The target is a bacterial cysteine methyltransferase.

Target sequence: MNPTIYKQIYEIIRLIPSGKVATYGQISEIVGYCTARMVGYAVSSIPLSSVIPWQRVINYKGEISLRSSGSGGELVQQKLLESEGVKSDQSGRTDLEQYRWEGE

Starting binder: SRKLTKEEREKLEEIVKELKELKKELEEKIKEGITKEELRELKNKSYKLHPEYKKVDKGEDYGPEEEKILSKIDMLHIKIPSLLDEAKKNQ

Computed backbone of the complex, before any changes:
Amino acid sequence: MNPTIYKQIYEIIRLIPSGKVATYGQISEIVGYCTARMVGYAVSSIPLSSVIPWQRVINYKGEISLRSSGSGGELVQQKLLESEGVKSDQSGRTDLEQYRWEGE
Amino acid sequence: SRKLTKEEREKLEEIVKELKELKKELEEKIKEGITKEELRELKNKSYKLHPEYKKVDKGEDYGPEEEKILSKIDMLHIKIPSLLDEAKKNQ
Repeated sequence: MNPTIYKQIYEIIRLIPSGKVATYGQISEIVGYCTARMVGYAVSSIPLSSVIPWQRVINYKGEISLRSSGSGGELVQQKLLESEGVKSDQSGRTDLEQYRWEGE
Repeated sequence: SRKLTKEEREKLEEIVKELKELKKELEEKIKEGITKEELRELKNKSYKLHPEYKKVDKGEDYGPEEEKILSKIDMLHIKIPSLLDEAKKNQ
């Protein structure tokens, strides 16, 4: 059973449109009773094959995260974002000015 | 890594103590029965601490000692909303 706060985090993540991203901090501010770290905990609990669009959550530097211990999870996130039209630069960073969800 | 000042550490310790007390009271009230007023009061007390916490925790990279207290607060922020929800459903 997922904690109540994780369910709230997941509901916000579901709202991020394809082709857009949101930061952990952005999501935490929308939820209201959590921190960016807690958003990270919740995202880490999502199976990689889930319909919850965990791939659309990145850090404030535009960097994708390693969701699993060196199993190539960050490569999966990058490929999913690319299939949605979200491109990264040569260092693997997403341009937040171009792709950041307005959020609410 | 960012370090916490003495004042910031003391504030966080106070928040941990208050959240732990609220968690314990919630657990007890769930067993005994909780009134709507008691539930509202406990929710307000716990949620009032969150802005105070956000003044300290800037969401930056902290060292391992800082992470110890921050993770305690994270775990309480995870548990308390679930307890509040459980208490509400049992009314």

Every structure and effect described here comes from comparing computer predictions, not from measurement.

The first mutant carries L70→R, replacing a binder leucine that packs on the target's R37. It is predicted to bind far worse than the starting design, which remains the parent. No reliable binding mode emerges, possibly because the mutation sets one positive charge against another.

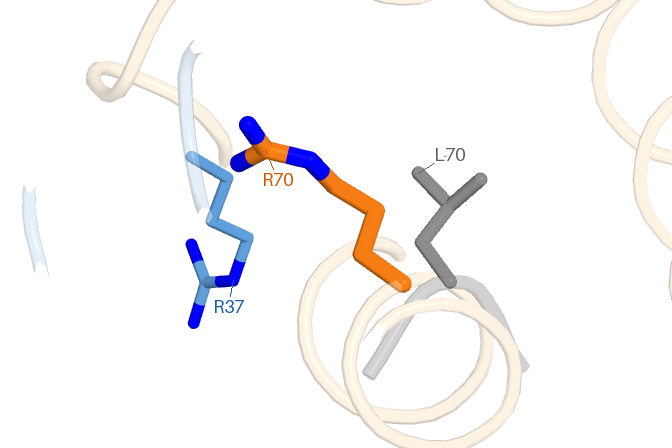
L70→R beside the target's R37, with the old side chain in gray, the new one in orange and target residues in blue. Here and below, any dashes link polar atoms that lie close in one sampled model; the text goes by what most predictions agree on, which may be fewer bonds.

S82→D changes a serine that hydrogen-bonds to the backbone of the target's T4. The variant's predicted affinity comes out ahead, and it becomes the parent. Aspartate keeps the backbone bond and adds one to the T4 side chain, which probably secures this end of the binder's third helix.

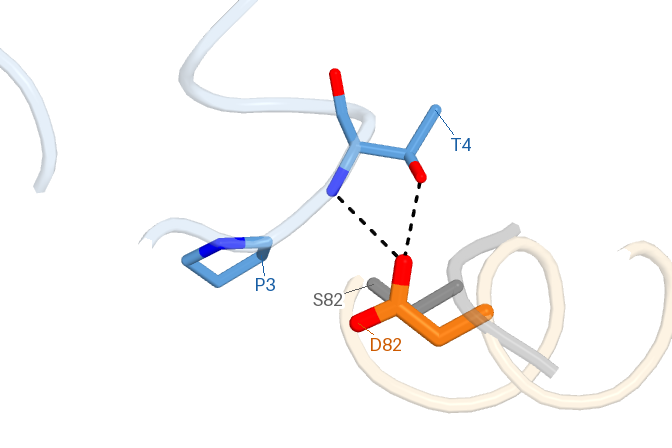
S82→D with the target's P3 and T4.

D74→E lengthens an aspartate that hydrogen-bonds to the target's T35 and Y41, forms a salt bridge with R37 and packs on M38 and Y41. After this mutation, the binder is expected to bind much more loosely, and it is set aside. The complex cannot be modelled with confidence. Since the charge is unchanged, the extra methylene probably pushes the carboxylate out of register with its partners.

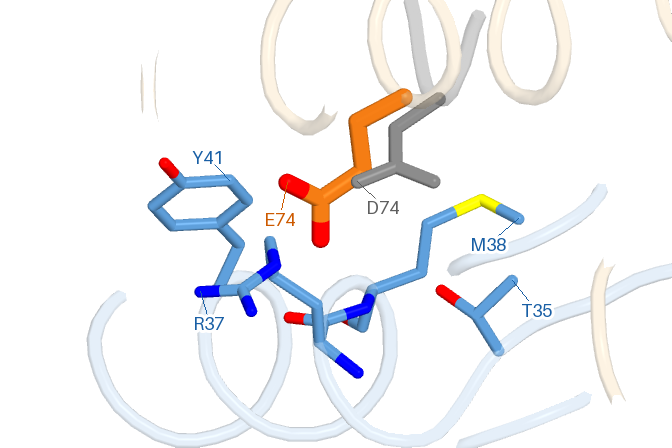
D74→E with the target's T35, R37, M38 and Y41.

D57→W replaces a loop aspartate that forms a salt bridge with the target's R37. Carrying it, the binder is predicted to bind far worse than the parent, which stays. No dependable arrangement is found. Both the lost charge and the bulky ring could be responsible.

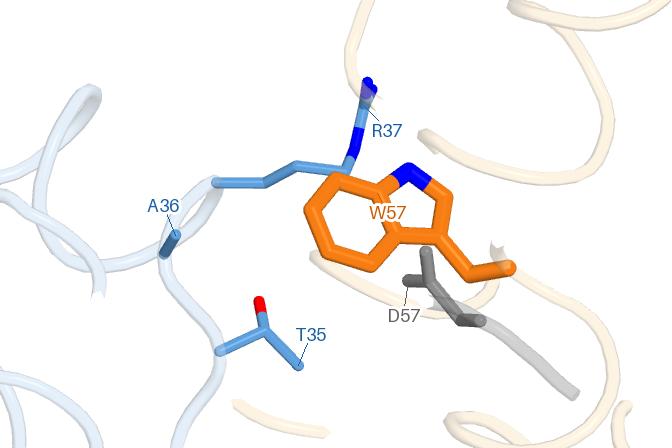
D57→W with the target's T35, A36 and R37.

D82→E alters the aspartate that bonds to both the backbone and side chain of the target's T4. Its computed affinity comes out far behind, so D82 is retained. The binder's placement becomes uncertain, suggesting that these bonds need a short side chain.

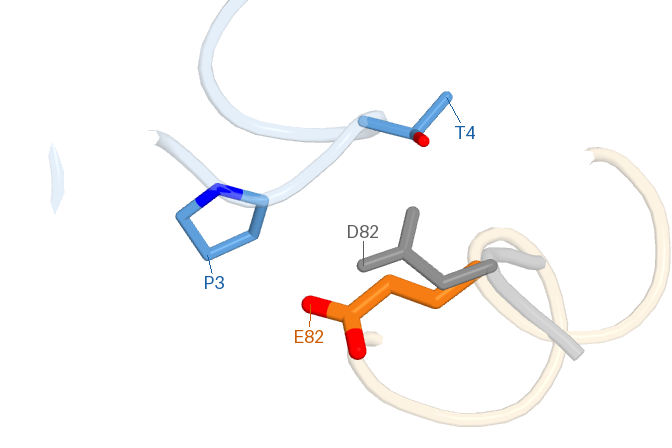
D82→E with the target's P3 and T4.

L19→F enlarges a first-helix leucine that only grazes the target's Y33. This mutant is predicted to bind much more loosely and is dropped. Phenylalanine makes no more contact than leucine did. Elsewhere, the binder's Y53 and D85 lose hydrogen bonds to the target's R37 and T4, while other contacts form, including a salt bridge from its E67 to R37. The larger ring may disturb the packing of the binder's own helices.

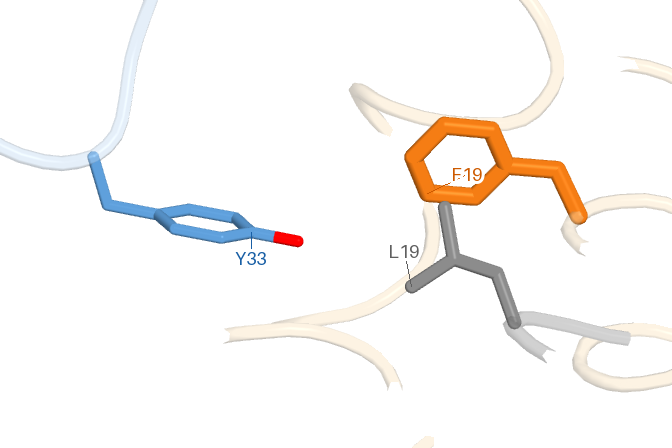
L19→F with the target's Y33.

H50→I replaces a second-helix histidine that packs on the target's Y33 and C34 and hydrogen-bonds to the C34 backbone. The mutant is predicted to bind worse than the parent and is not kept. Isoleucine touches only Y33, although the binder's K54 picks up a bond to the C34 backbone. A branched side chain seems to cover this target loop less well than a flat ring.

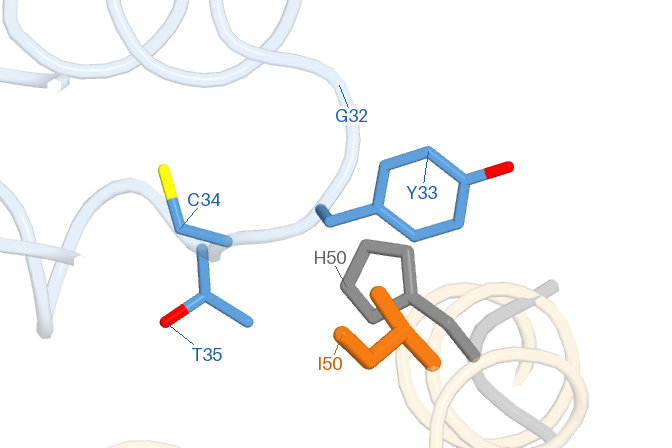
H50→I with the target's G32, Y33, C34 and T35.

V56→I changes a second-helix valine with no lasting target contact. Predicted affinity comes out about even, and the parent is unchanged. Isoleucine also stays clear of the target, which probably explains the indifference, though the binder's D74 now packs on the target's R37.

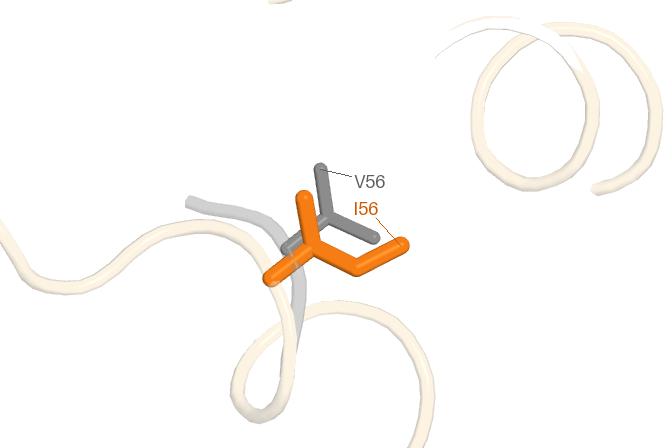
V56→I, with no target residue near enough to be drawn.

D74→N removes the charge from the aspartate that engages the target's T35, R37, M38 and Y41, while preserving its shape. The binder is expected to bind more loosely, and D74 stays. Asparagine keeps the T35 hydrogen bond and packs on the other three residues, but loses the R37 salt bridge and the Y41 hydrogen bond. New bonds to R37 from the binder's E67 and E60 backbone apparently do not compensate, and its Y53 and D85 also lose hydrogen bonds.

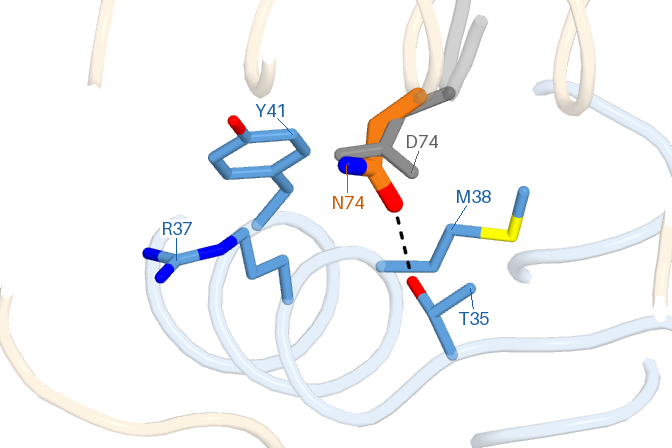
D74→N with the target's T35, R37, M38 and Y41.

D74→F puts an aromatic ring in place of the same bonded carboxylate. The mutant is expected to bind far worse than the parent and is discarded. It yields no convincing complex. Phenylalanine cannot make the polar bonds and is probably too large for the site.

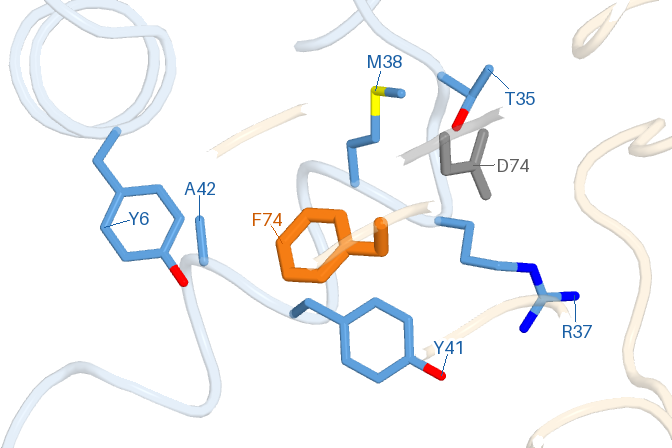
D74→F with the target's Y6, T35, R37, M38, Y41 and A42.

D85→E extends an aspartate that hydrogen-bonds to the target's T4. The variant's modelled affinity comes out ahead, making it the new parent. Glutamate only brushes T4, while the binder's E60 gains packing on the target's Y60 and its D74 on the target's R37. A small shift of the whole binder may be involved, but the local contacts do not explain the gain.

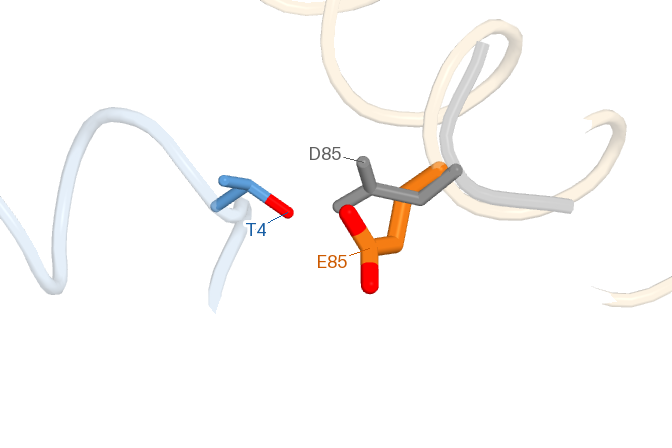
D85→E with the target's T4.

D74→I substitutes a branched hydrocarbon for the aspartate bonded to the target's T35, R37 and Y41. This mutant's modelled binding is much looser, and it is not carried forward. Its position on the target is unresolved, consistent with hydrophobic packing being a poor substitute for those bonds.

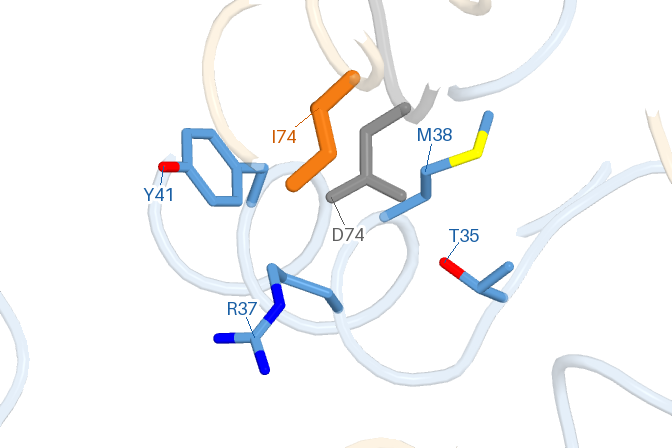
D74→I with the target's T35, R37, M38 and Y41.

D74→S offers those same target partners a small hydroxyl instead of the carboxylate. The binder is predicted to bind far worse than the parent, which stands. Again no trustworthy complex results. Serine is uncharged and probably too short to span the site.

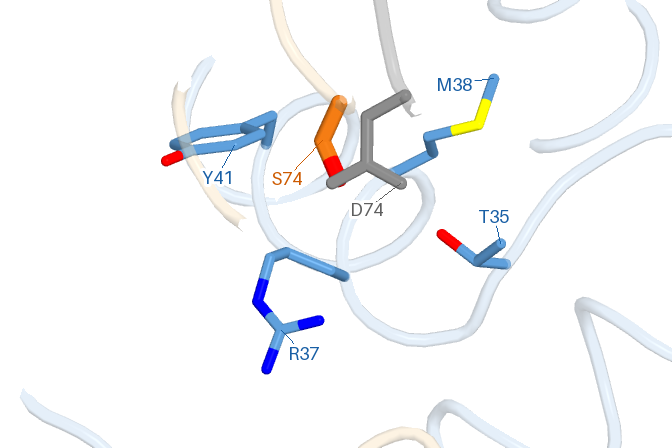
D74→S with the target's T35, R37, M38 and Y41.

L76→F enlarges a third-helix leucine in marginal contact with the target's Y33. Its computed affinity comes out behind, and leucine is kept. The ring remains just as marginal. The binder's H50 gains bonds to the backbone of the target's G32 and C34, but its E60, M75 and P81 lose packing on the target's Y60, Y41 and I5, respectively. The added bulk may change how the helices sit.

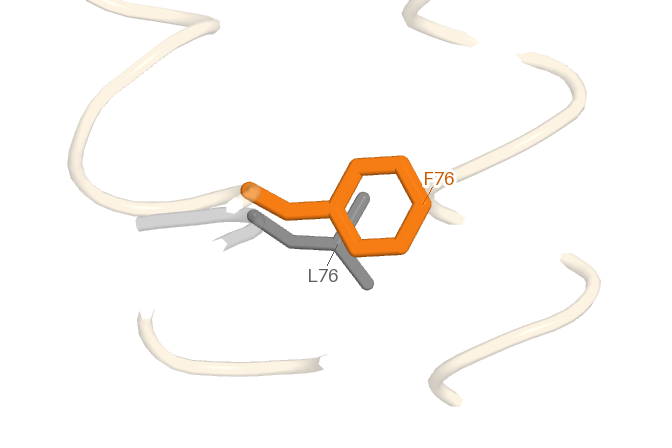
L76→F, with no target residue close enough to be shown.

H50→F exchanges the histidine lying on the target's Y33 and C34 for a larger, nonpolar ring. After this mutation, the binder is predicted to bind tighter, and it becomes the parent. Phenylalanine covers Y33, C34 and also T35, and the binder's I78 gains packing on the target's I5 and Y41. The binder's K54 loses its salt bridge to the target's E29, and its H77 and P81 lose some packing. Together with the isoleucine mutant, this suggests that broad, flat coverage matters more at position 50 than hydrogen bonding.

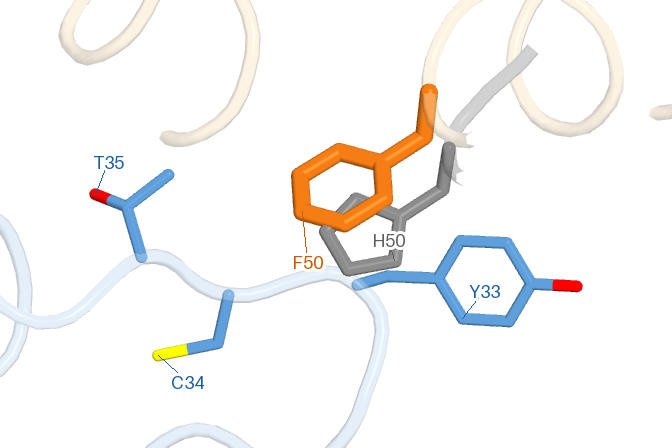
H50→F with the target's Y33, C34 and T35.

D74→Q places a longer, neutral amide where aspartate bonds to the target's T35, R37 and Y41. The mutant is predicted to bind far worse than the parent and is rejected. Glutamine packs on R37, M38 and Y41 but makes none of aspartate's polar bonds, and surrounding contacts rearrange. Asparagine's smaller penalty suggests that length matters here as well as charge.

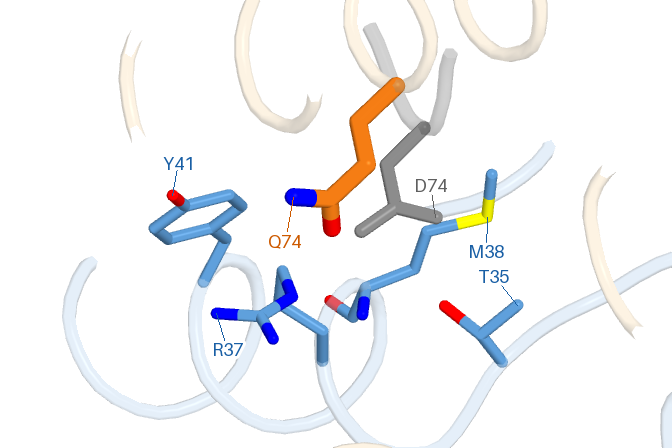
D74→Q with the target's T35, R37, M38 and Y41.

The best design combines S82→D, D85→E and H50→F. Its interface is modelled with confidence, and it is predicted to bind far better than the starting binder.

Final binder: SRKLTKEEREKLEEIVKELKELKKELEEKIKEGITKEELRELKNKSYKLFPEYKKVDKGEDYGPEEEKILSKIDMLHIKIPDLLEEAKKNQ

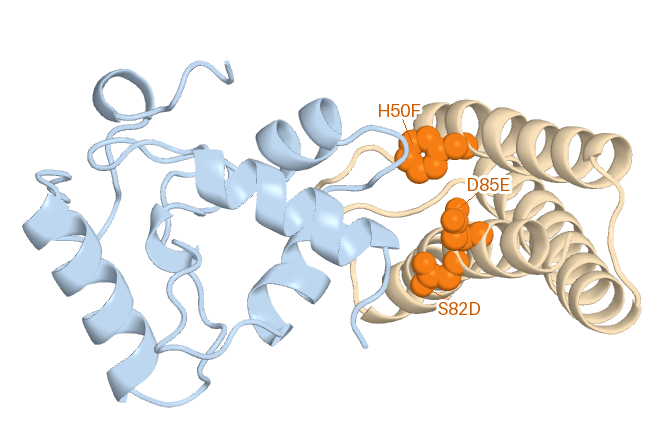
The final complex, with the target in pale blue, the binder in pale orange and side chains that differ from the start as orange spheres.

The predictions favor an interface centered on a short, negatively charged side chain at binder position 74, bonded to the target's T35, R37 and Y41. All replacements tried for this aspartate fare worse, asparagine least so. The target's R37 is also held by the binder's D57, Y53 and L70, in keeping with a preference for acidic, hydrogen-bonding and nonpolar neighbors.

The target's Y33–T35 loop favors a flat, hydrophobic ring at binder position 50, with the binder's Y47 also lying on Y33. The target's T4 favors aspartate at position 82, and glutamate is preferred at 85 for unclear reasons. The binder's I78 supplies nonpolar packing on the target's P3, I5, Y6, M38 and Y41, its M75 also rests on Y41, and its D61 hydrogen-bonds to the target's Y60, though none of these three was mutated.

The predictions argue against lengthening the aspartates at binder positions 74 and 82, placing arginine at 70 or tryptophan at 57, using isoleucine at 50, and introducing phenylalanine at 19 or 76, where it adds bulk without gaining contact with the target.